Designing a minibinder against a Streptomyces ABM domain-containing protein

Target sequence: MFAMVYRWRVSPGKEQLLIDGWHRVTMAIHQECGSYGSRLHKADDGTWVAYARWPDRETRERAGTPDPEGEAMMREAILEYFPETRLTIVDDLLAEPEPMLEPMLEPEPMLEPEPALEPVPAFDSVPVFESGSQPQVVG

Starting binder sequence: QPPSKAQEEPARRFARFMAKKFYRYYPDKSPEELLELFEAYMKKYGIKFSDATAEGFLEEAKKLKQ

Predicted structure:
């Protein structure tokens, strides 16, 4: 099993644009390209980290760009790209997290506003980014 | 013509994953109501999805309600 780690600095004020772009891209590659999902993190140092799982390297390398608009949103939000890290998963003891349908960019007291019947964004999938003449933000 | 089995498997796996998330988040909704919420969610993000995704979601939501 194969994984990718991506790391970025996000332009001040464009954090929600990154989250929204990442969210839609992650769903598209999960649905269309055989990704096993992704998780988006904000690190304590202010950088952003995405962790993506795939069945194998070949599946990731064959993945296309099913959501070019979401990729453009991410590219607009990202100020700096760090080198991606390719991982072989050697063991896996992660528990399944509590379900999240809304991104939690700012931790606040748990007042738990009712999510209406409206759809909610965000889940724990991680986008996949491919190499090219400019850094990939997806897959 | 329906997509091949290889083309449907990612869509169905995604749909099963999303159905589990929606069921856990909205435990009191029927499978059909969950599908309506899922469709609206995908539309909100501009993500089109196939009949395989819709069918896979509904099948999984029905299993979870059993």
């Amino acid at each position: 099993m194969f994984a990718m780690v991506y790391r970025w600095r996000v332009s001040p004020g464009k954090e929600q644009l990154l989250i929204d772009g990442w969210h839609r891209v992650t769903m598209a590659i999960h649905q269309e390209c055989g990704s096993y999902g992704s998780r988006l993190h904000k690190a304590d140092d202010g950088t952003w980290v995405a962790y993506a799982r795939w069945p194998d390297r070949e599946t990731r390398e064959r993945a296309g760009t099913p959501d070019p608009e979401g990729e453009a949103m991410m590219r607009e939000a990202i100020l700096e790209y760090f080198p991606e890290t390719r991982l072989t998963i050697v063991d896996d003891l992660l528990a399944e997290p509590e379900p999240m349908l809304e991104p939690m960019l700012e931790p606040e007291p748990m007042l738990e506003p009712e999510p209406a019947l409206e759809p909610v964004p965000a889940f724990d999938s991680v986008p996949v980014f491919e190499s090219g003449s400019q850094p990939q933000v997806v897959g | 013509q329906p997509p091949s089995k290889a083309q449907e498997e990612p869509a169905r796996r995604f749909a099963r994953f999303m159905a589990k998330k929606f069921y856990r988040y909205y435990p009191d909704k029927s499978p059909e109501e969950l599908l309506e919420l899922f469709e609206a969610y995908m539309k909100k993000y501009g993500i089109k999805f196939s009949d395989a995704t819709a069918e896979g979601f509904l099948e999984e939501a029905k299993k979870l309600k059993q």

Every structure and outcome here is a computed prediction, and nothing was measured in a lab.

1. What happens when the starting binder takes F14M, K29R and T53D together? The result is a large predicted loss, with no reliable bound arrangement. Binder Phe14, in helix 1, had rested against target Met27, His30 and Gln31, and Thr53, in helix 3, had hydrogen-bonded to that glutamine. Either change could be responsible, so the start remains the working design.

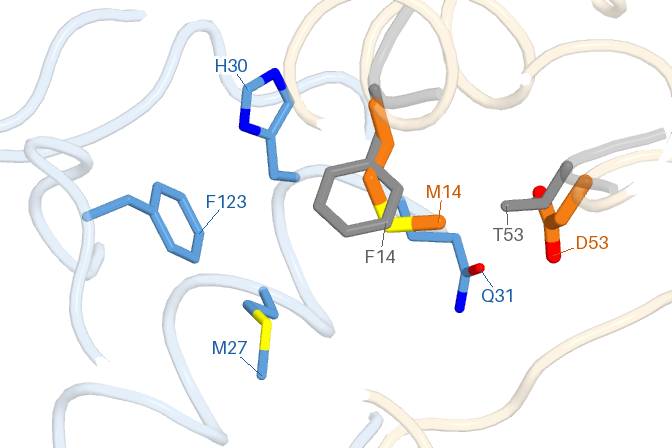
F14M and T53D are overlaid on the earlier pose near target Met27, His30 and Gln31, with old side chains gray, new ones orange and target residues blue. Here and below, any dashes link polar atoms that lie close in one sampled model; the description keeps to bonds found in a majority of the models.

2. How do M18F, F49Y and T53L fare? They bring a predicted loss. Binder Phe18 sits more fully against target Met27, but Tyr49 gives up a faint contact with target Gln31, and Leu53 touches that glutamine without being able to hydrogen-bond to it. The binder shifts, and its Tyr45 loses a backbone hydrogen bond to target Arg24. The missing bonds may outweigh the added packing.

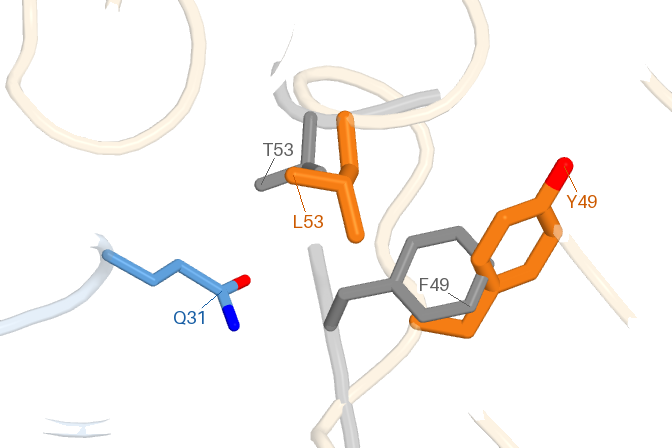
T53L and F49Y are shown beside target Gln31.

3. Does K29I, in the loop after helix 1, matter? Yes, it is a predicted loss. Neither lysine nor isoleucine makes lasting contact with the target here, and although the binder moves, the contacts leave the result unexplained.

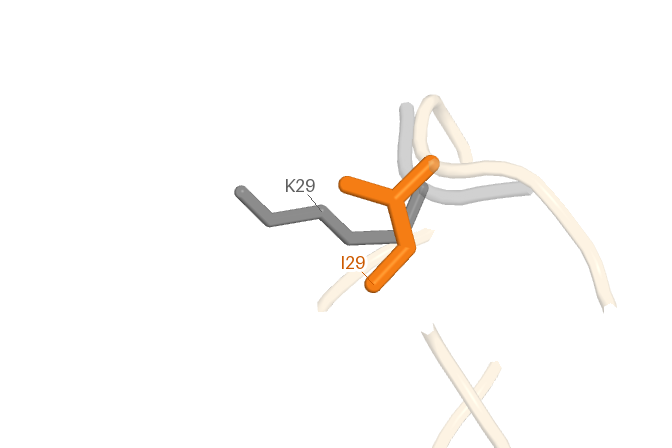
K29I is shown with the old binder overlaid on the new pose and no target residue close enough to draw.

4. Is there room in helix 2 for Y41W? Apparently not, as the predicted loss is large and no convincing complex forms. Binder Tyr41 had hydrogen-bonded to target His23 while lying against His23 and Met27. Tryptophan lacks the hydroxyl, and its double ring may be too bulky.

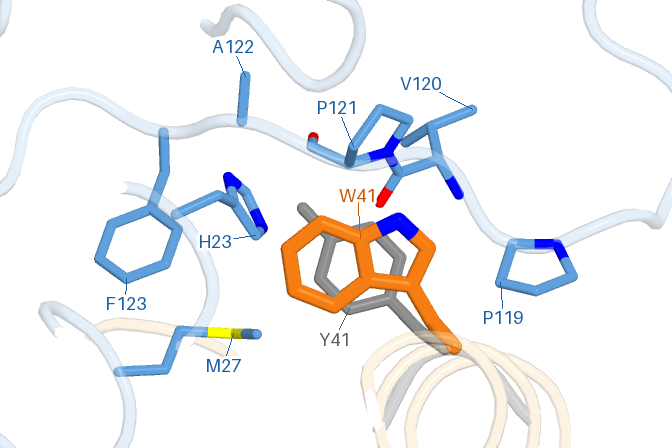
Y41W is overlaid on the earlier pose near target His23 and Met27.

5. What about F49L, in the loop before helix 3? The prediction is essentially unchanged. Both side chains only graze target Gln31, so the ring seems dispensable. Binder Ile47 reaches target Asp67 and binder Ser50 adds a backbone hydrogen bond to Gln31, without evident benefit. The working design keeps Phe49.

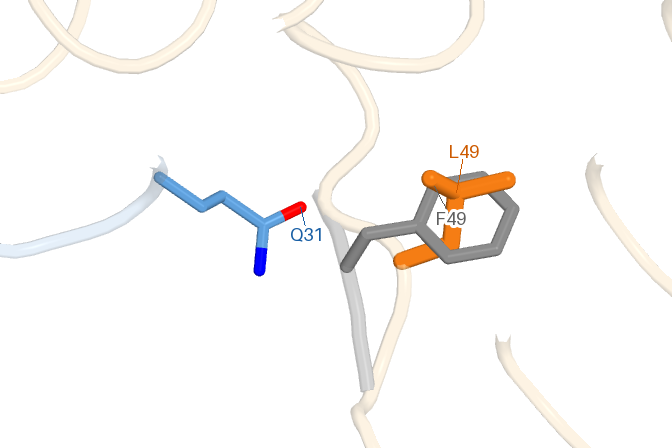
F49L is shown near target Gln31, with the old binder overlaid on the new pose.

6. Can helix 1 accommodate A11E? Only at a predicted loss. Binder Ala11 had shared a backbone-to-backbone hydrogen bond with target Gln31, whereas Glu11 merely brushes it in a shifted pose. A small side chain probably lets the two backbones approach.

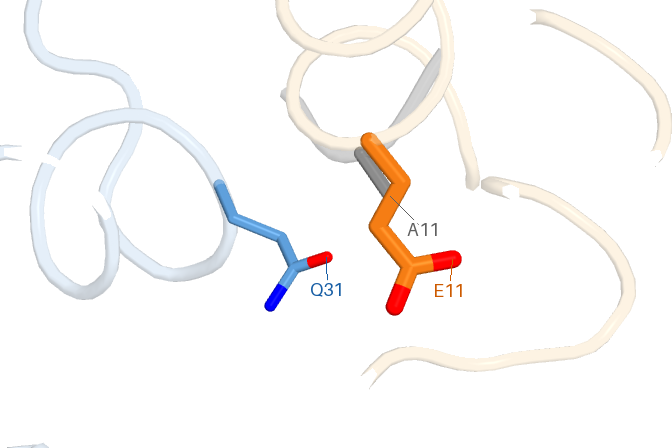
A11E is shown beside target Gln31.

7. Where do F14Y, Y26F and K29E lead? To a large predicted loss, with the binder's placement left uncertain. Binder Tyr26 had only skimmed target Leu101, and Lys29 had no regular partner. That makes the well-packed Phe14 a natural suspect, though the trial cannot separate the three.

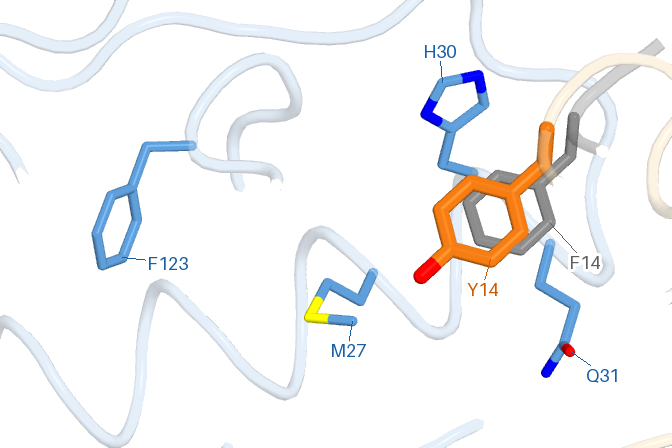
F14Y is shown with target Met27, His30 and Gln31.

8. Suppose helix 1 takes F14T, M18I and R24D? A large predicted loss follows, and no dependable complex emerges. Threonine probably cannot cover the surface that binder Phe14 did. Binder Arg24 had also formed a salt bridge with target Glu96 and a hydrogen bond to the backbone of target Pro97, and aspartate reverses its charge. Either could be costly.

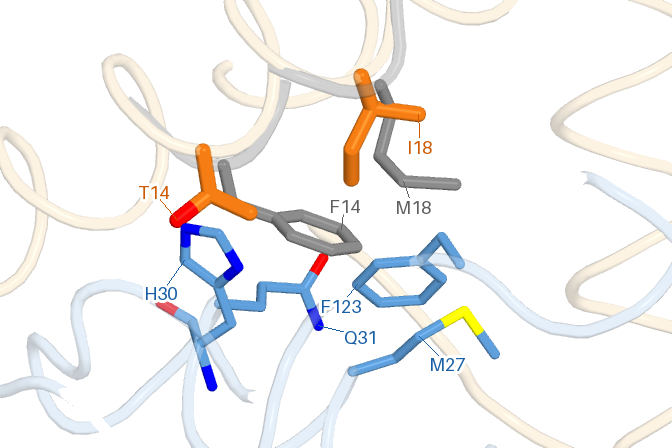
F14T and M18I are overlaid on the earlier pose near target Met27, His30 and Gln31.

9. How does the smaller side chain of Y41V do? It gives a predicted loss. Binder Val41 touches target Met27 and Leu105 in a shifted pose, but both the packing and the hydrogen bond with target His23 disappear. With tryptophan also losing, tyrosine's particular reach and hydroxyl seem to suit this spot.

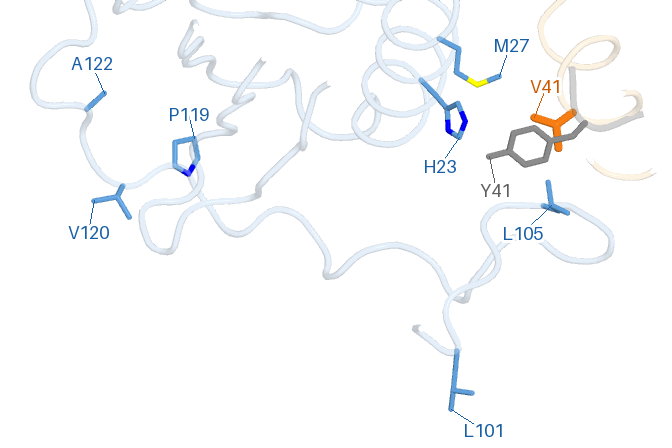
Y41V is shown with target His23, Met27 and Leu105.

10. What does F14Y do alone? One added hydroxyl produces a predicted loss. Binder Tyr14 keeps target His30 and Gln31 but leaves Met27. As the binder shifts, its Tyr41 stops packing against target His23 and its Met42 against target Met27. A polar tip seems to fit poorly here, though this loss is smaller than that of the combination in trial 7.

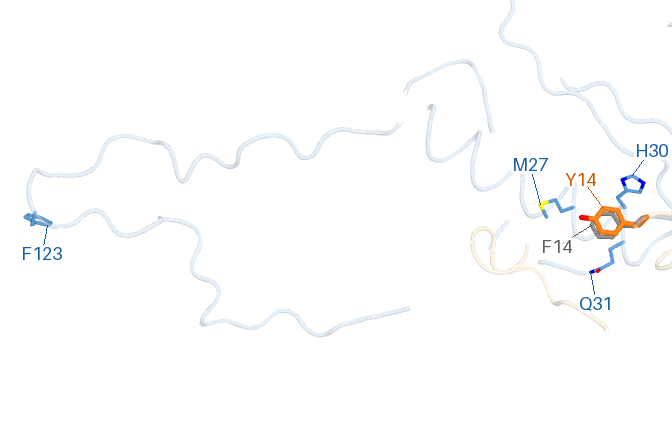
F14Y on its own is shown with target Met27, His30 and Gln31.

11. What comes of F14K, F17I and K48E? The predicted loss is large, and the binder finds no trustworthy position. Both rings that lay against target His30 are gone, one replaced by a charge, which plausibly undoes that patch. Binder Lys48 had bonded to target Gln31 through a backbone hydrogen bond, and its share of the loss is unknown.

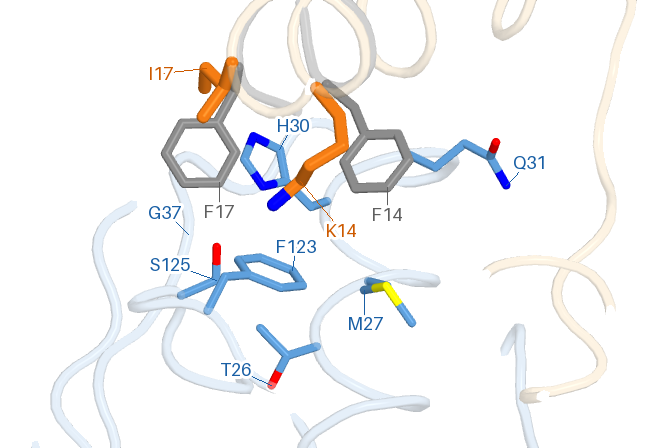
F14K and F17I are overlaid on the earlier pose near target Met27, His30 and Gln31.

12. And P10N, in helix 1? This is a predicted gain, and Asn10 enters the working design. Like the proline, it rests against target Gly34. Binder Ile47 newly touches target Met27, but it did so in several losing trials too, so the contacts explain little. Removing proline's rigid ring may help the helix settle.

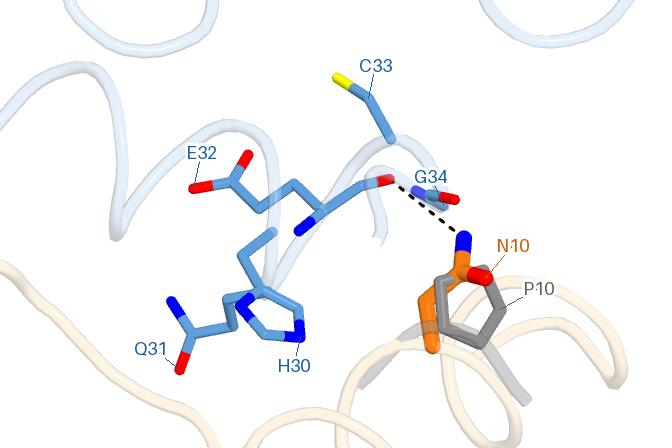
P10N is shown near target Gly34 and the residues preceding it.

13. What follows from Y25R, S30T and I47Q? A large predicted gain, and all three join the working design. Binder Ile47 had simply leaned on target Arg24 and Met27. Gln47 hydrogen-bonds to target Asp67 and the backbones of Arg24 and Ala28, while packing against Met27 and Ala28. Binder Arg25 keeps target Leu101 and trades Pro99 for Pro103, and Thr30 stays clear of the target. In the shifted pose, binder Lys48 gains a salt bridge to target Glu32. The glutamine's amide, both donor and acceptor, looks well suited, but no mutation here is tested alone.

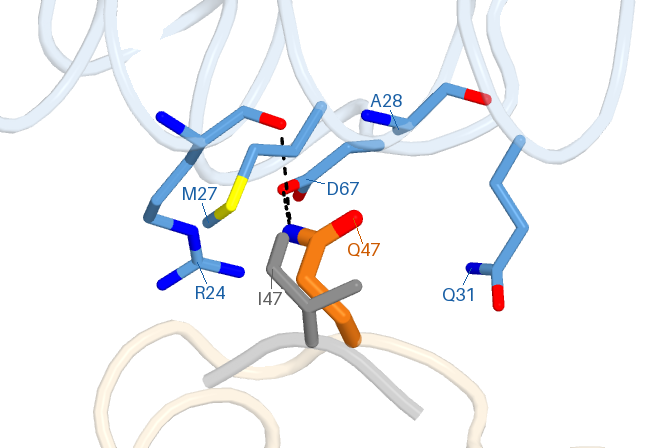
I47Q is shown with target Arg24, Met27, Ala28 and Asp67.

14. How does this working design respond to S4T, Q47V and D51K? It shows a predicted loss. Binder Val47 packs against target Arg24, Met27 and Ala28 but cannot make the glutamine's hydrogen bonds, and the salt bridge from binder Lys48 to target Glu32 vanishes. Positions 4 and 51 have no persistent target contact, which points toward Gln47 without proving it.

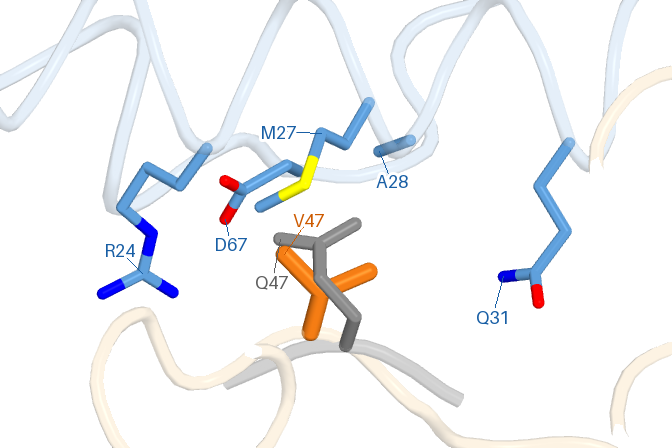
Q47V is shown with target Arg24, Met27, Ala28 and Asp67.

15. What do F14K, K21R and L37F do together? They cause a large predicted loss and leave no credible binding pose. Binder Lys21 had touched target Leu101, and arginine preserves its charge, while Leu37 lay off the interface. The likeliest cause is again a charge replacing the ring of Phe14.

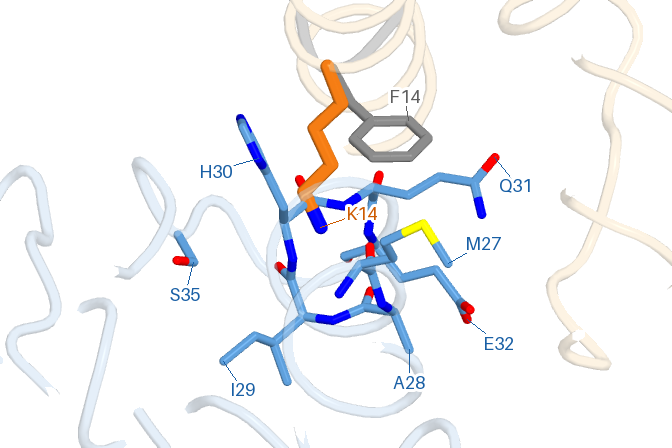
F14K is overlaid on the earlier pose near target Met27, His30 and Gln31.

16. What does L37F, in helix 2, do by itself? The prediction holds about level, and Leu37 stays. The pose moves, but neither side chain engages the target consistently. The preceding loss therefore more likely comes from F14K, K21R or the combination.

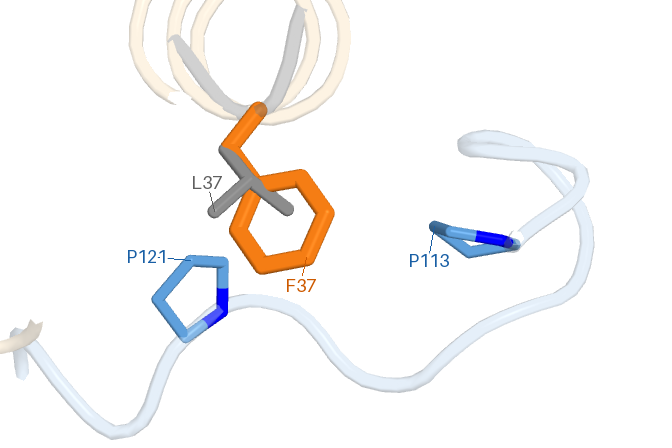
L37F is shown near target Pro113 and Pro121, with the old binder overlaid on the new pose.

17. How about N10H, Y41F and K48M? The outcome is a large predicted loss. Binder His10 extends from target Gly34 to Glu32 and Cys33, and Phe41 adds target Leu105 to its packing. Yet Phe41 cannot hydrogen-bond to target His23, and Met48, though keeping the backbone bond to target Gln31, loses the salt bridge to Glu32. Extra packing seems a poor substitute for these polar links, although the mutations' separate effects are unknown.

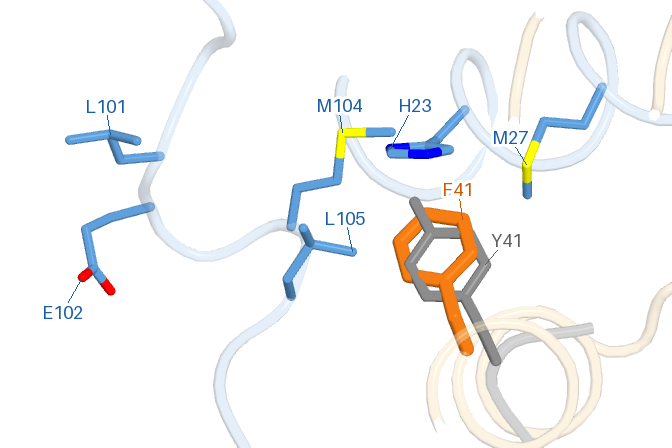
Y41F is shown with target His23, Met27, Met104 and Leu105.

18. What happens with A40R, Q47Y and T53H? A large loss is predicted, with no well-defined complex. Binder Ala40 had no steady partner, but Gln47 had bonded to target Arg24, Ala28 and Asp67, and Thr53 to target Gln31. Bulky rings may not fit where those polar side chains did.

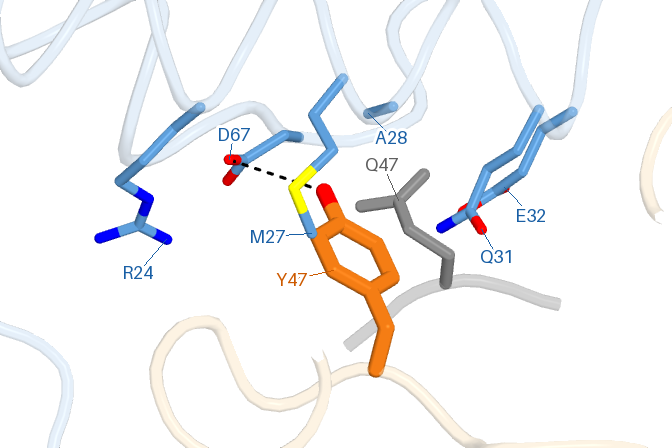
Q47Y is overlaid on the earlier pose near target Arg24, Ala28 and Asp67.

The best design overall comes from trial 13 and carries P10N, Y25R, S30T and I47Q, a large predicted gain over the start.

Final binder sequence: QPPSKAQEENARRFARFMAKKFYRRYPDKTPEELLELFEAYMKKYGQKFSDATAEGFLEEAKKLKQ

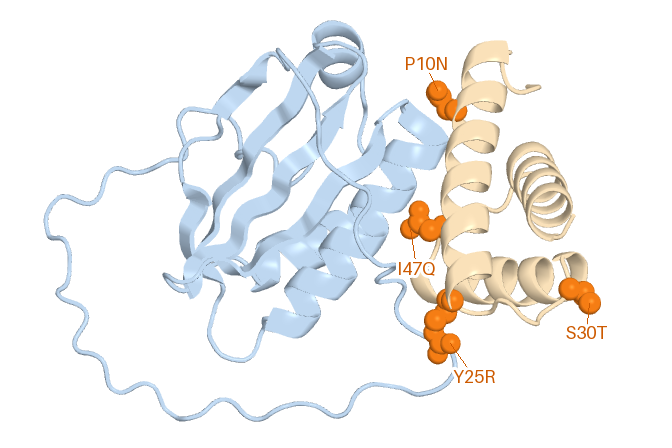
The final complex is shown with the target pale blue, the binder pale orange and the side chains that differ from the start as orange spheres.

The predictions favor a binder that covers the target helix around Met27 with aromatic rings and surrounds them with polar bonds. Binder position 14 does best as phenylalanine, against target Met27, His30 and Gln31, with Phe17 alongside. Position 41 favors tyrosine, which both packs and hydrogen-bonds at target His23, with binder Tyr45 covering the same stretch. A small Ala11 suits the close backbone approach to target Gln31, and asparagine beats proline at position 10.

With less certainty, since they changed only in groups, the predictions favor binder Gln47 for target Asp67 and the nearby helix backbone, Lys48 for target Glu32, and Thr53 for target Gln31. Binder Lys21, Phe22, Arg24 and Arg25 line the target loop from Pro99 to Met104.

The predictions disfavor a polar or charged group at binder position 14, a larger or smaller side chain at 41, glutamate at 11, isoleucine at 29, and trading hydrogen bonds or salt bridges for more nonpolar contact.